A tryptophan lies on a strand at the heart of this site, with other hydrophobic side chains beside it and charged helices on either flank. It belongs to a putative VRR-NUC domain-containing protein from a viral metagenome, possibly one domain of a longer chain.

The target: MRGEAVNEAEFTTLVIEMAKTFGWLVHHQRPGRMADGRWRSSIQGHKGFPDLVLVHPQKYKLYFVELKSETGKLSTEQEYWRDAICVSLPYRWAIWRPSDLDEIEEVLRNG

The starting binder, a nanobody: QVQLQESGGGLVQAGGSLRLSCAASGNISVRSDMGWYRQAPGKEREFVAAIYRAGSTDYADSVKGRFTISRDNAKNTVYLQMNSLKPEDTAVYYCASLVSRYWGQGTQVTVSS

Modelled complex:
């Protein structure tokens, strides 16, 4: 019986491993060390893109997923991405928190 | 099997109000992140409102100040209070889990001028 809260790094790892186990392709952009020595995401374009893109090639499903702590909020940039994605693909944007792990497993297992 | 059931839609005059309800059952807890979407005739579905686990809320710009999302955890129900309705709010409204992406069959809201 799990009695401890899962920290954000452990949560991210669990989600990625579950997704791979159930056959999803996973994209997760991590911060990298820049030439000036600072840590930041190397992106071209708008800030706030979802943390994961999940694609199941056999079930023909795609999800854009924000990973948040139990109390984390969307930034203004993340809200813009949510709204823009939802106009085109209203059922393909999700937000996942550690307390959702059982429901997340069901989503990943069943597509 | 239906895990989200919307109700409360109908015909209303512009300027009027409606309250939509979304009863959740099965594995869906409304304590998690929940949202409302809508689809107007000839348009794609769009985000309307969300209520998050910690209680914060988000709204589409087109409904800010007019719509209020809330929930009753004991009844496992999410609400959308819609005030100052406009003909442009005419749509089928869908309740959704932002975690599992389950949703209901929708409820029709028609706002006459």
């Amino acid at each position: 019986m799990r009695g401890e809260a899962v920290n954000e790094a452990e949560f991210t790892t669990l989600v990625i491993e579950m997704a791979k186990t159930f056959g999803w392709l996973v994209h997760h952009q991590r911060p990298g060390r820049m030439a000036d020595g600072r840590w930041r995401s190397s992106i071209q374009g708008h800030k706030g893109f979802p943390d994961l893109v999940l694609v199941h090639p056999q079930k023909y499903k795609l999800y854009f997923v924000e990973l948040k702590s139990e109390t984390g909020k969307l930034s203004t940039e993340q809200e813009y991405w949510r709204d823009a994605i939802c106009v085109s693909l209203p059922y393909r944007w999700a937000i996942w928190r550690p307390s959702d792990l059982d429901e997340i497993e069901e989503v990943l297992r069943n597509g | 099997q239906v895990q989200l059931q919307e109700s409360g839609g109908g015909l209303v005059q512009a300027g009027g109000s409606l309250r939509l309800s979304c009863a959740a059952s099965g594995n869906i807890s409304v304590r998690s992140d929940m949202g409302w979407y809508r689809q107007a005739p000839g348009k794609e579905r769009e985000f309307v409102a969300a209520i998050y686990r910690a209680g914060s809320t988000d709204y589409a710009d087109s409904v800010k100040g007019r719509f209020t999302i809330s929930r009753d955890n004991a009844k496992n129900t999410v609400y959308l209070q819609m005030n100052s309705l406009k003909p442009e709010d005419t749509a089928v409204y869908y309740c959704a889990s932002l975690v599992s992406r389950y949703w209901g069959q929708g409820t029709q809201v028609t706002v006459s001028s």

All structures here are computed, and every effect comes from a model's assessment of the interface, with nothing measured. Numbering runs sequentially along each chain, without an antibody scheme. Each design is made from, and compared with, the best one so far, called the reference.

The first design, S32D, sharply decreases predicted affinity. The binder's S32, in CDR1, just grazes the target's D100 and E103. An aspartate probably repels those acids, though no reliable pose emerges to show it.

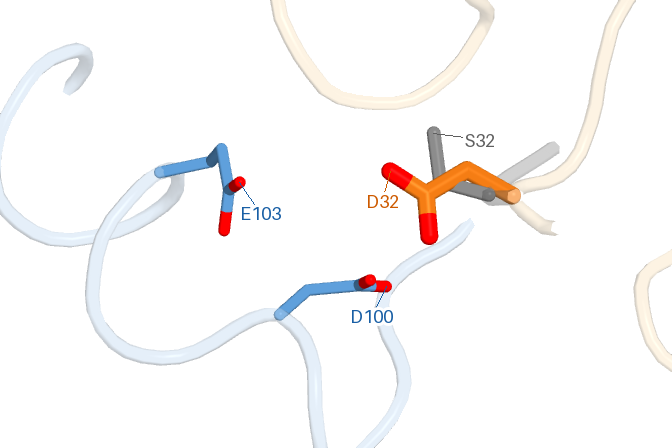
S32D near the target's D100 and E103, with the old side chain gray, the new one orange and target residues blue. These views use one predicted model apiece and draw its polar contacts as dashes; the text follows the consensus of the predictions, so the two can differ.

With S100V in CDR3, predicted affinity decreases. The serine hydrogen bonds to the target's E103, which valine's side chain cannot do. That may be the cost, but the binder's placement becomes uncertain.

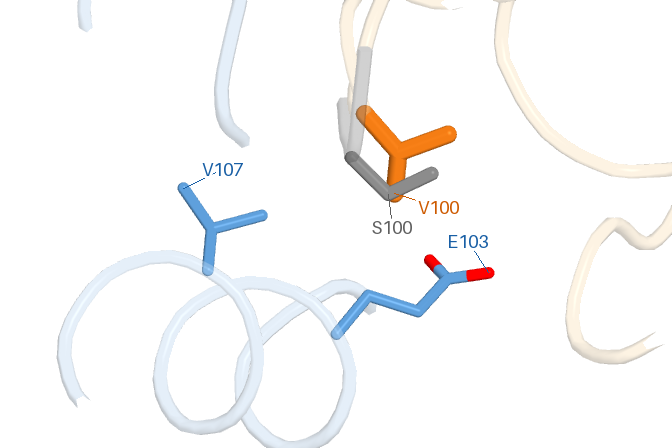
S100V beside the target's E103 and V107.

R53K/L98V brings a large decrease in predicted affinity and no dependable pose. In CDR2, R53 forms salt bridges with the target's E70 and D100 and a hydrogen bond to S99. Lysine keeps the charge but offers fewer bonding directions. The binder's L98, in CDR3, pairs backbone to backbone with the target's I95. Either substitution could be responsible.

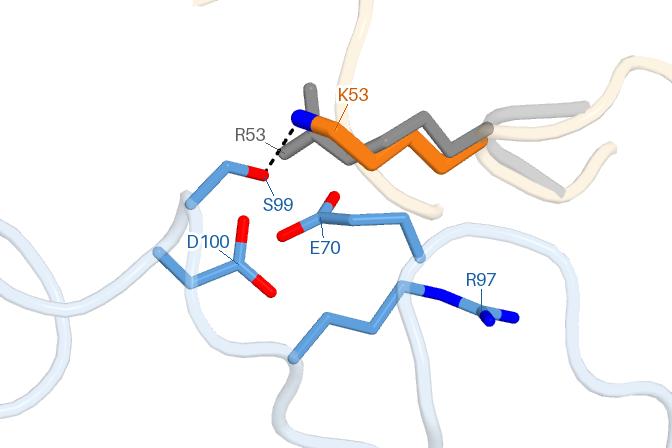
R53K among the target's E70, R97, S99 and D100.

For D33K/S56N/L98P, predicted affinity decreases steeply. The complex cannot be modelled with confidence, but chemistry suggests two problems. CDR1's D33 forms a salt bridge with the target's R97, which lysine would repel, and proline lacks the amide hydrogen often needed for backbone pairing. CDR2's S56, which rests against the target's K73, changes more mildly.

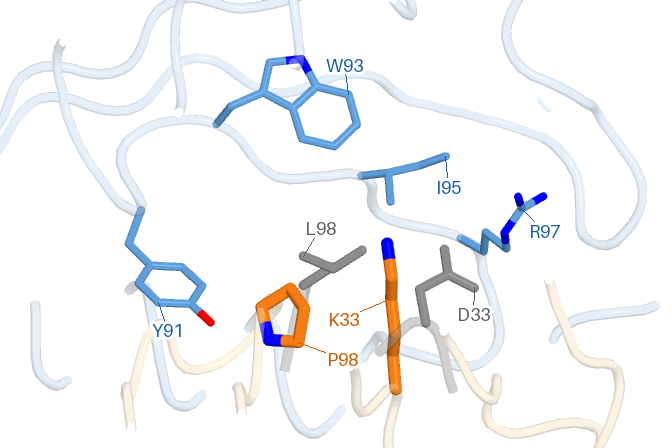
D33K and L98P with the target's Y91, W93, I95 and R97.

S56E/D58R/V99K also decreases predicted affinity greatly, leaving the pose unresolved. Glutamate might suit the target's K73, but reversing the charge of CDR2's D58 forfeits a salt bridge to the target's R82. In CDR3, a long lysine replaces a valine tucked against the target's W96, D100 and E103, where room may be short.

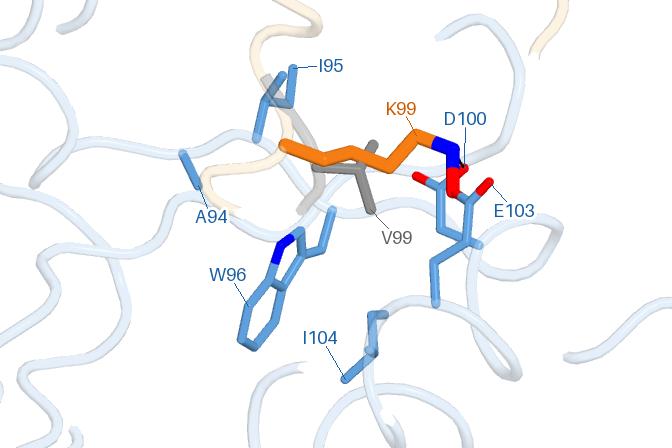
V99K near the target's W96, D100, E103 and I104.

Predicted affinity decreases with I28L/D58I/Y102F. CDR1's I28 has no lasting contact, while the other substitutions remove the groups that bond D58 to the target's R82 and CDR3's Y102 to its E106. Without a trustworthy pose, those losses are only a possible explanation.

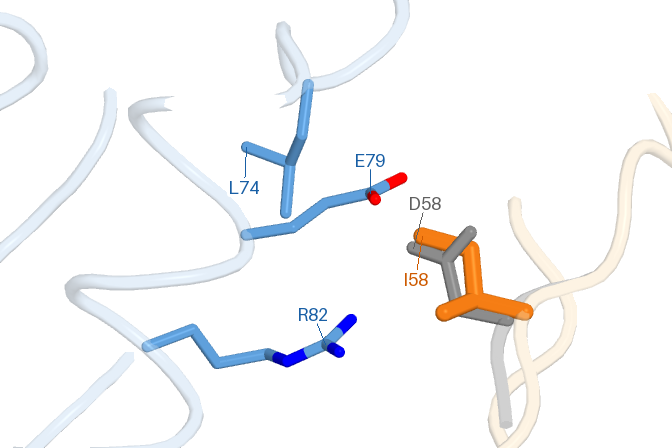
D58I with the target's L74, E79 and R82.

Y52W/Y102T leaves predicted affinity about the same. CDR2's position 52 trades a hydrogen bond to the target's R82 for packing on L74 and I95, and T102 has no steady partner. The binder's D58 also loses its salt bridge, so new packing may be offsetting lost polar bonds. The starting sequence remains the reference.

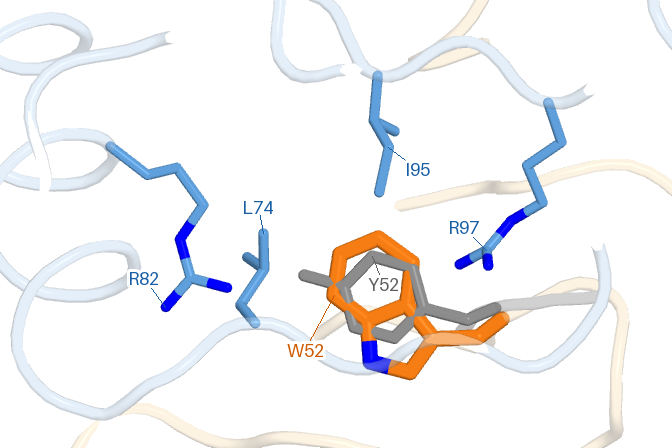
Y52W among the target's L74, R82, I95 and R97.

R101F increases predicted affinity. This CDR3 arginine hydrogen bonds to the backbone of the target's P90 and W93 and lies against Y91, W93 and A94. Phenylalanine gives up the bonds, keeps the packing and extends it to Y63, R92 and V107. The largely hydrophobic patch seems to prefer a ring to a charge. The binder's Y102 loses its bond to the target's E106, evidently a tolerable price, and this design becomes the reference.

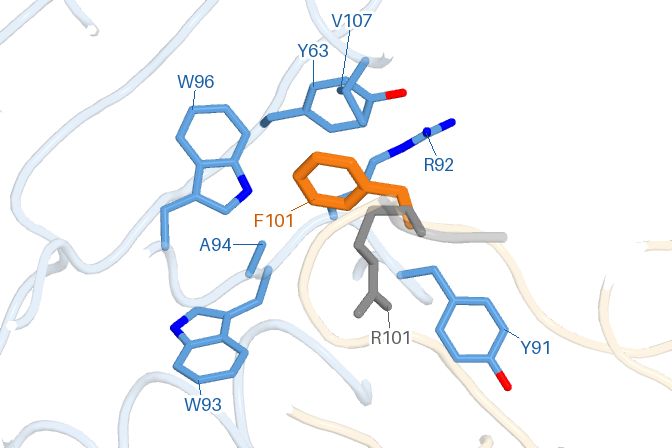
R101F against the target's Y63, Y91, W93, A94 and V107.

S29K/V99A/F101P decreases predicted affinity. CDR1's position 29 has no steady contact before or after. A99 keeps the backbone bond to the target's W96 but stops packing on W96 and E103, while P101 retains only the target's Y63 and V107. Shrinking both side chains may leave this version of CDR3 underpacked.

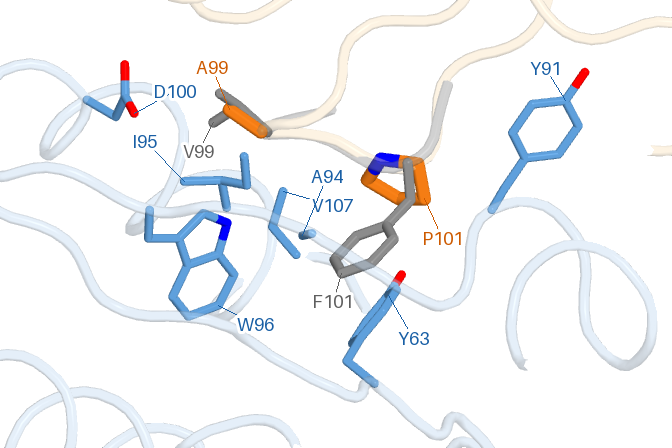
F101P and V99A with the target's Y63, W96, D100 and V107.

R53N/S100H/F101M gives a decrease in predicted affinity too. N53 hydrogen bonds to the target's E70 and R97 but cannot form arginine's salt bridges. H100 touches the target's E103 without serine's hydrogen bond, and M101 covers phenylalanine's patch except for V107. The binder's framework also loses packing on the target's P90 and Y91, so no single cause stands out.

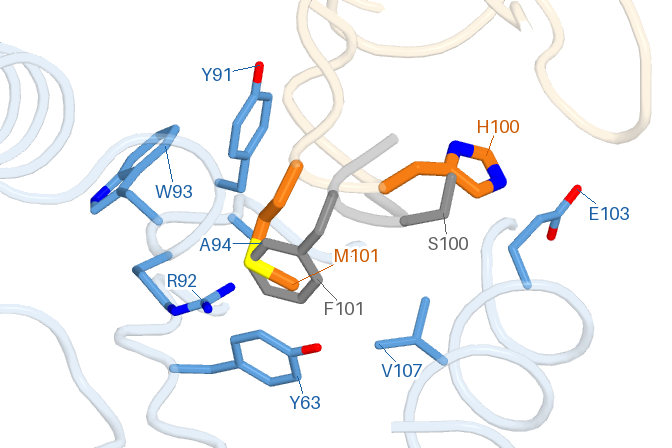
F101M and S100H near the target's Y63, Y91, W93, E103 and V107.

With N27Y/L98W/V99A, predicted affinity increases. In CDR1, tyrosine lies against the target's E103 and E106, which asparagine only brushed. W98 loses leucine's backbone bond but spreads over the target's R82, W93 and I95, a surface suited to a broad ring. A99 again packs less than valine, while the binder's S32 gains hydrogen bonds to the target's D100 and E103. The credit cannot be divided, and all three substitutions join F101 in the reference.

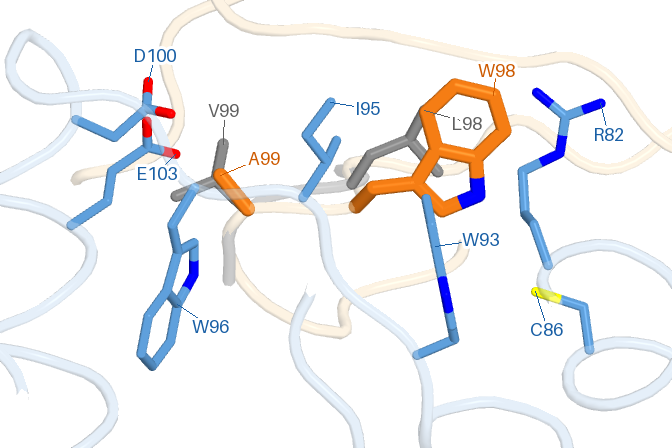
V99A and L98W with the target's R82, W93, I95, W96 and D100.

Y27R/S97L/W98T causes a large decrease in predicted affinity, with no convincing pose. It removes both newly added rings and puts leucine at a CDR3 position that only skims the target's E103. Threonine is probably too small to cover the target's R82, W93 and I95, though its effect is not isolated.

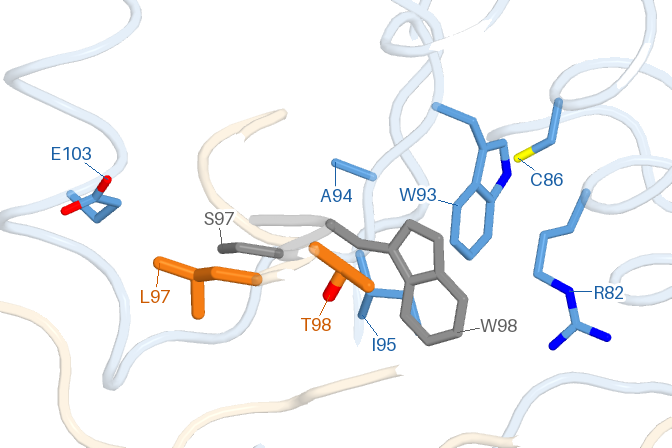
W98T and S97L near the target's R82, W93, I95 and E103.

Predicted affinity decreases heavily for D33E/S100R, and again the pose is uncertain. Glutamate keeps the charge that pairs with the target's R97, but its extra length may spoil the fit against I95. Arginine may crowd the spot where serine now lightly touches the target's E103 and V107.

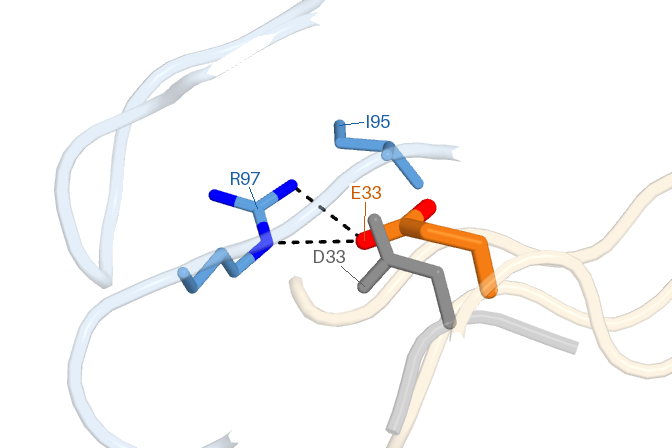
D33E beside the target's I95 and R97.

S100I/F101P increases predicted affinity. Isoleucine turns serine's glancing contact into packing on the target's E103, E106 and V107. Proline covers less than phenylalanine but holds the target's Y63, Y91, W93 and A94, and the binder's W98 regains the backbone bond to I95. Both substitutions enter the reference.

The surroundings appear to matter here. P101 was earlier part of a decrease, with different neighbors. Valine at 100 also fared poorly, but it replaced a serine that was then hydrogen bonded to the target.

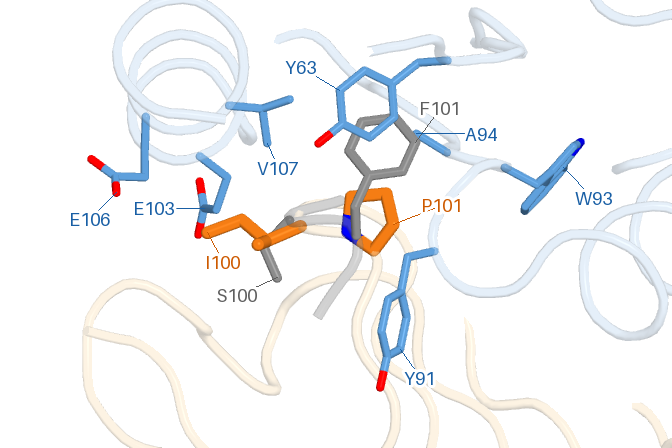
F101P and S100I against the target's Y63, Y91, W93, E103, E106 and V107.

A99M alone decreases predicted affinity. Methionine keeps alanine's contacts and adds packing on the target's W96 and I104, yet the binder's I100 loses E103 and E106. The longer side chain seems to fit at its neighbor's expense.

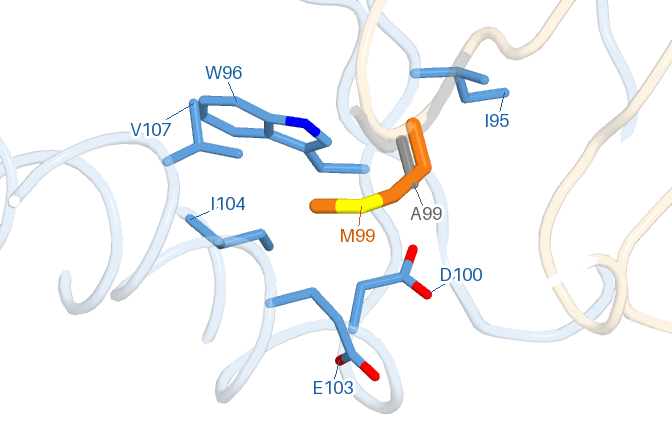
A99M among the target's W96, D100, E103 and I104.

Y27E makes no real difference to predicted affinity. Glutamate rests on the target's E106 as tyrosine did, despite the like charge, suggesting a forgiving position. The reference keeps Y27.

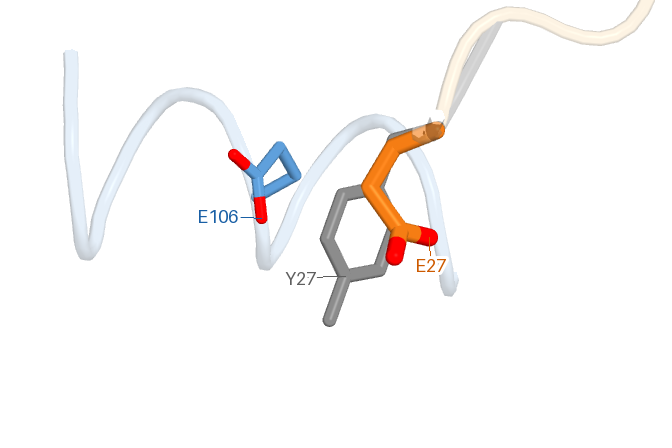
Y27E next to the target's E106.

Predicted affinity also holds steady with S29K/R31T, both in CDR1. Lysine packs on the target's E103, which serine hardly reached, and position 31 has no stable contact either way. The binder's R53 regains a salt bridge to the target's E70, but the reference stays unchanged.

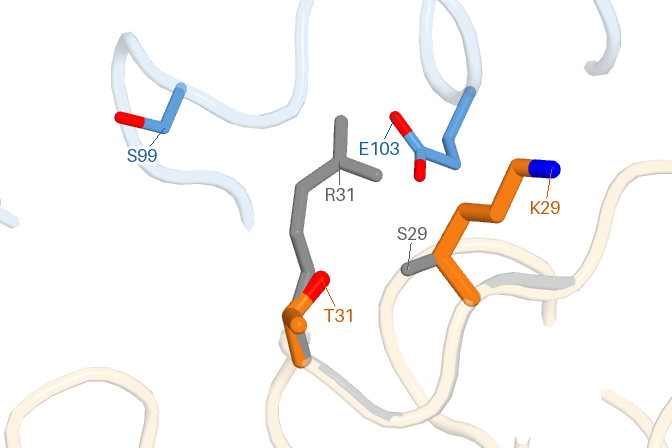
S29K and R31T near the target's S99 and E103.

S32G/W98Y decreases predicted affinity. Glycine drops serine's hydrogen bond to the target's D100. Tyrosine keeps all of tryptophan's partners, perhaps covering them less fully, and the framework's Y37 stops packing on the target's D83. Either substitution could account for the result.

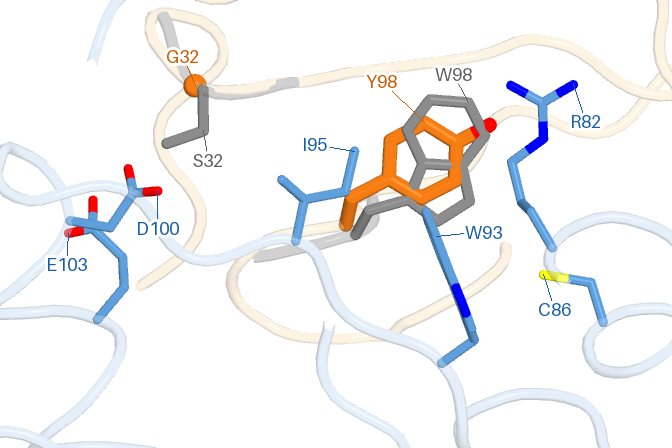
W98Y and S32G with the target's R82, W93, I95 and D100.

For S56E/W98F/A99V, the decrease in predicted affinity is large. E56 gains a salt bridge to the target's K73, and F98 and V99 keep their predecessors' partners. Packing is lost nearby, between the binder's Y37, I100 and P101 and the target's D83, E106 and W93, respectively. CDR3 may sit less snugly, but the contacts do not fully explain so large a fall.

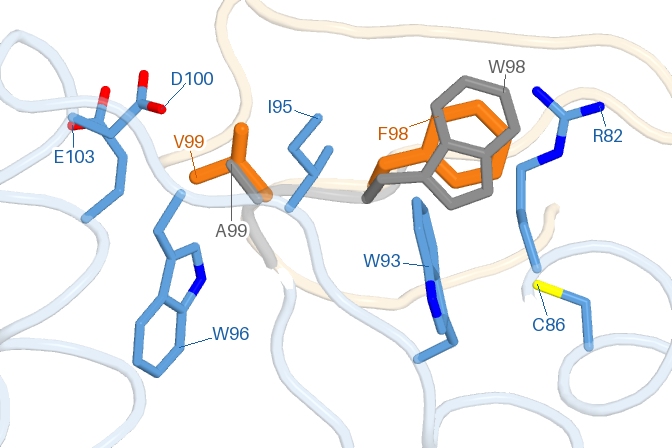
W98F and A99V with the target's R82, W93, I95, W96 and E103.

The best design overall carries N27Y/L98W/V99A/S100I/R101P. Its modelled interface is confident, and its predicted affinity is far above that of the start.

Its sequence: QVQLQESGGGLVQAGGSLRLSCAASGYISVRSDMGWYRQAPGKEREFVAAIYRAGSTDYADSVKGRFTISRDNAKNTVYLQMNSLKPEDTAVYYCASWAIPYWGQGTQVTVSS

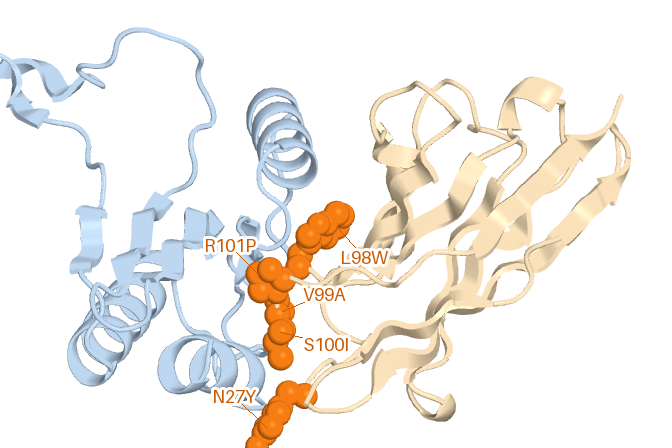
The whole final complex, with the target pale blue, the binder pale orange and side chains that differ from the start as orange spheres.

The predictions favor a hydrophobic CDR3 laid along the target's strand, with backbone bonds to I95 and W96. The binder's position 98 does best with tryptophan over the target's R82, W93 and I95. Position 99 suits a small alanine when isoleucine at 100 packs on the target's E103, E106 and V107. Position 101 favors a nonpolar ring on the target's Y63, Y91, W93 and A94, either phenylalanine or, with suitable neighbors, proline. Only R101F is an increase traced to a single substitution.

Around that core, the predictions favor keeping the binder's D33 opposite the target's R97, and its S32 and R53 bonded to the target's D100. The framework's Y37, F47 and W103 cover the target's R82, D83, C86, P90 and Y91, though none was varied. Binder positions 27, 29 and 31 look tolerant. The things to avoid are an acid at 32, a long side chain at 99 and, on the weaker evidence of combined substitutions, charge reversals at 33 or 58 and anything smaller than tryptophan at 98.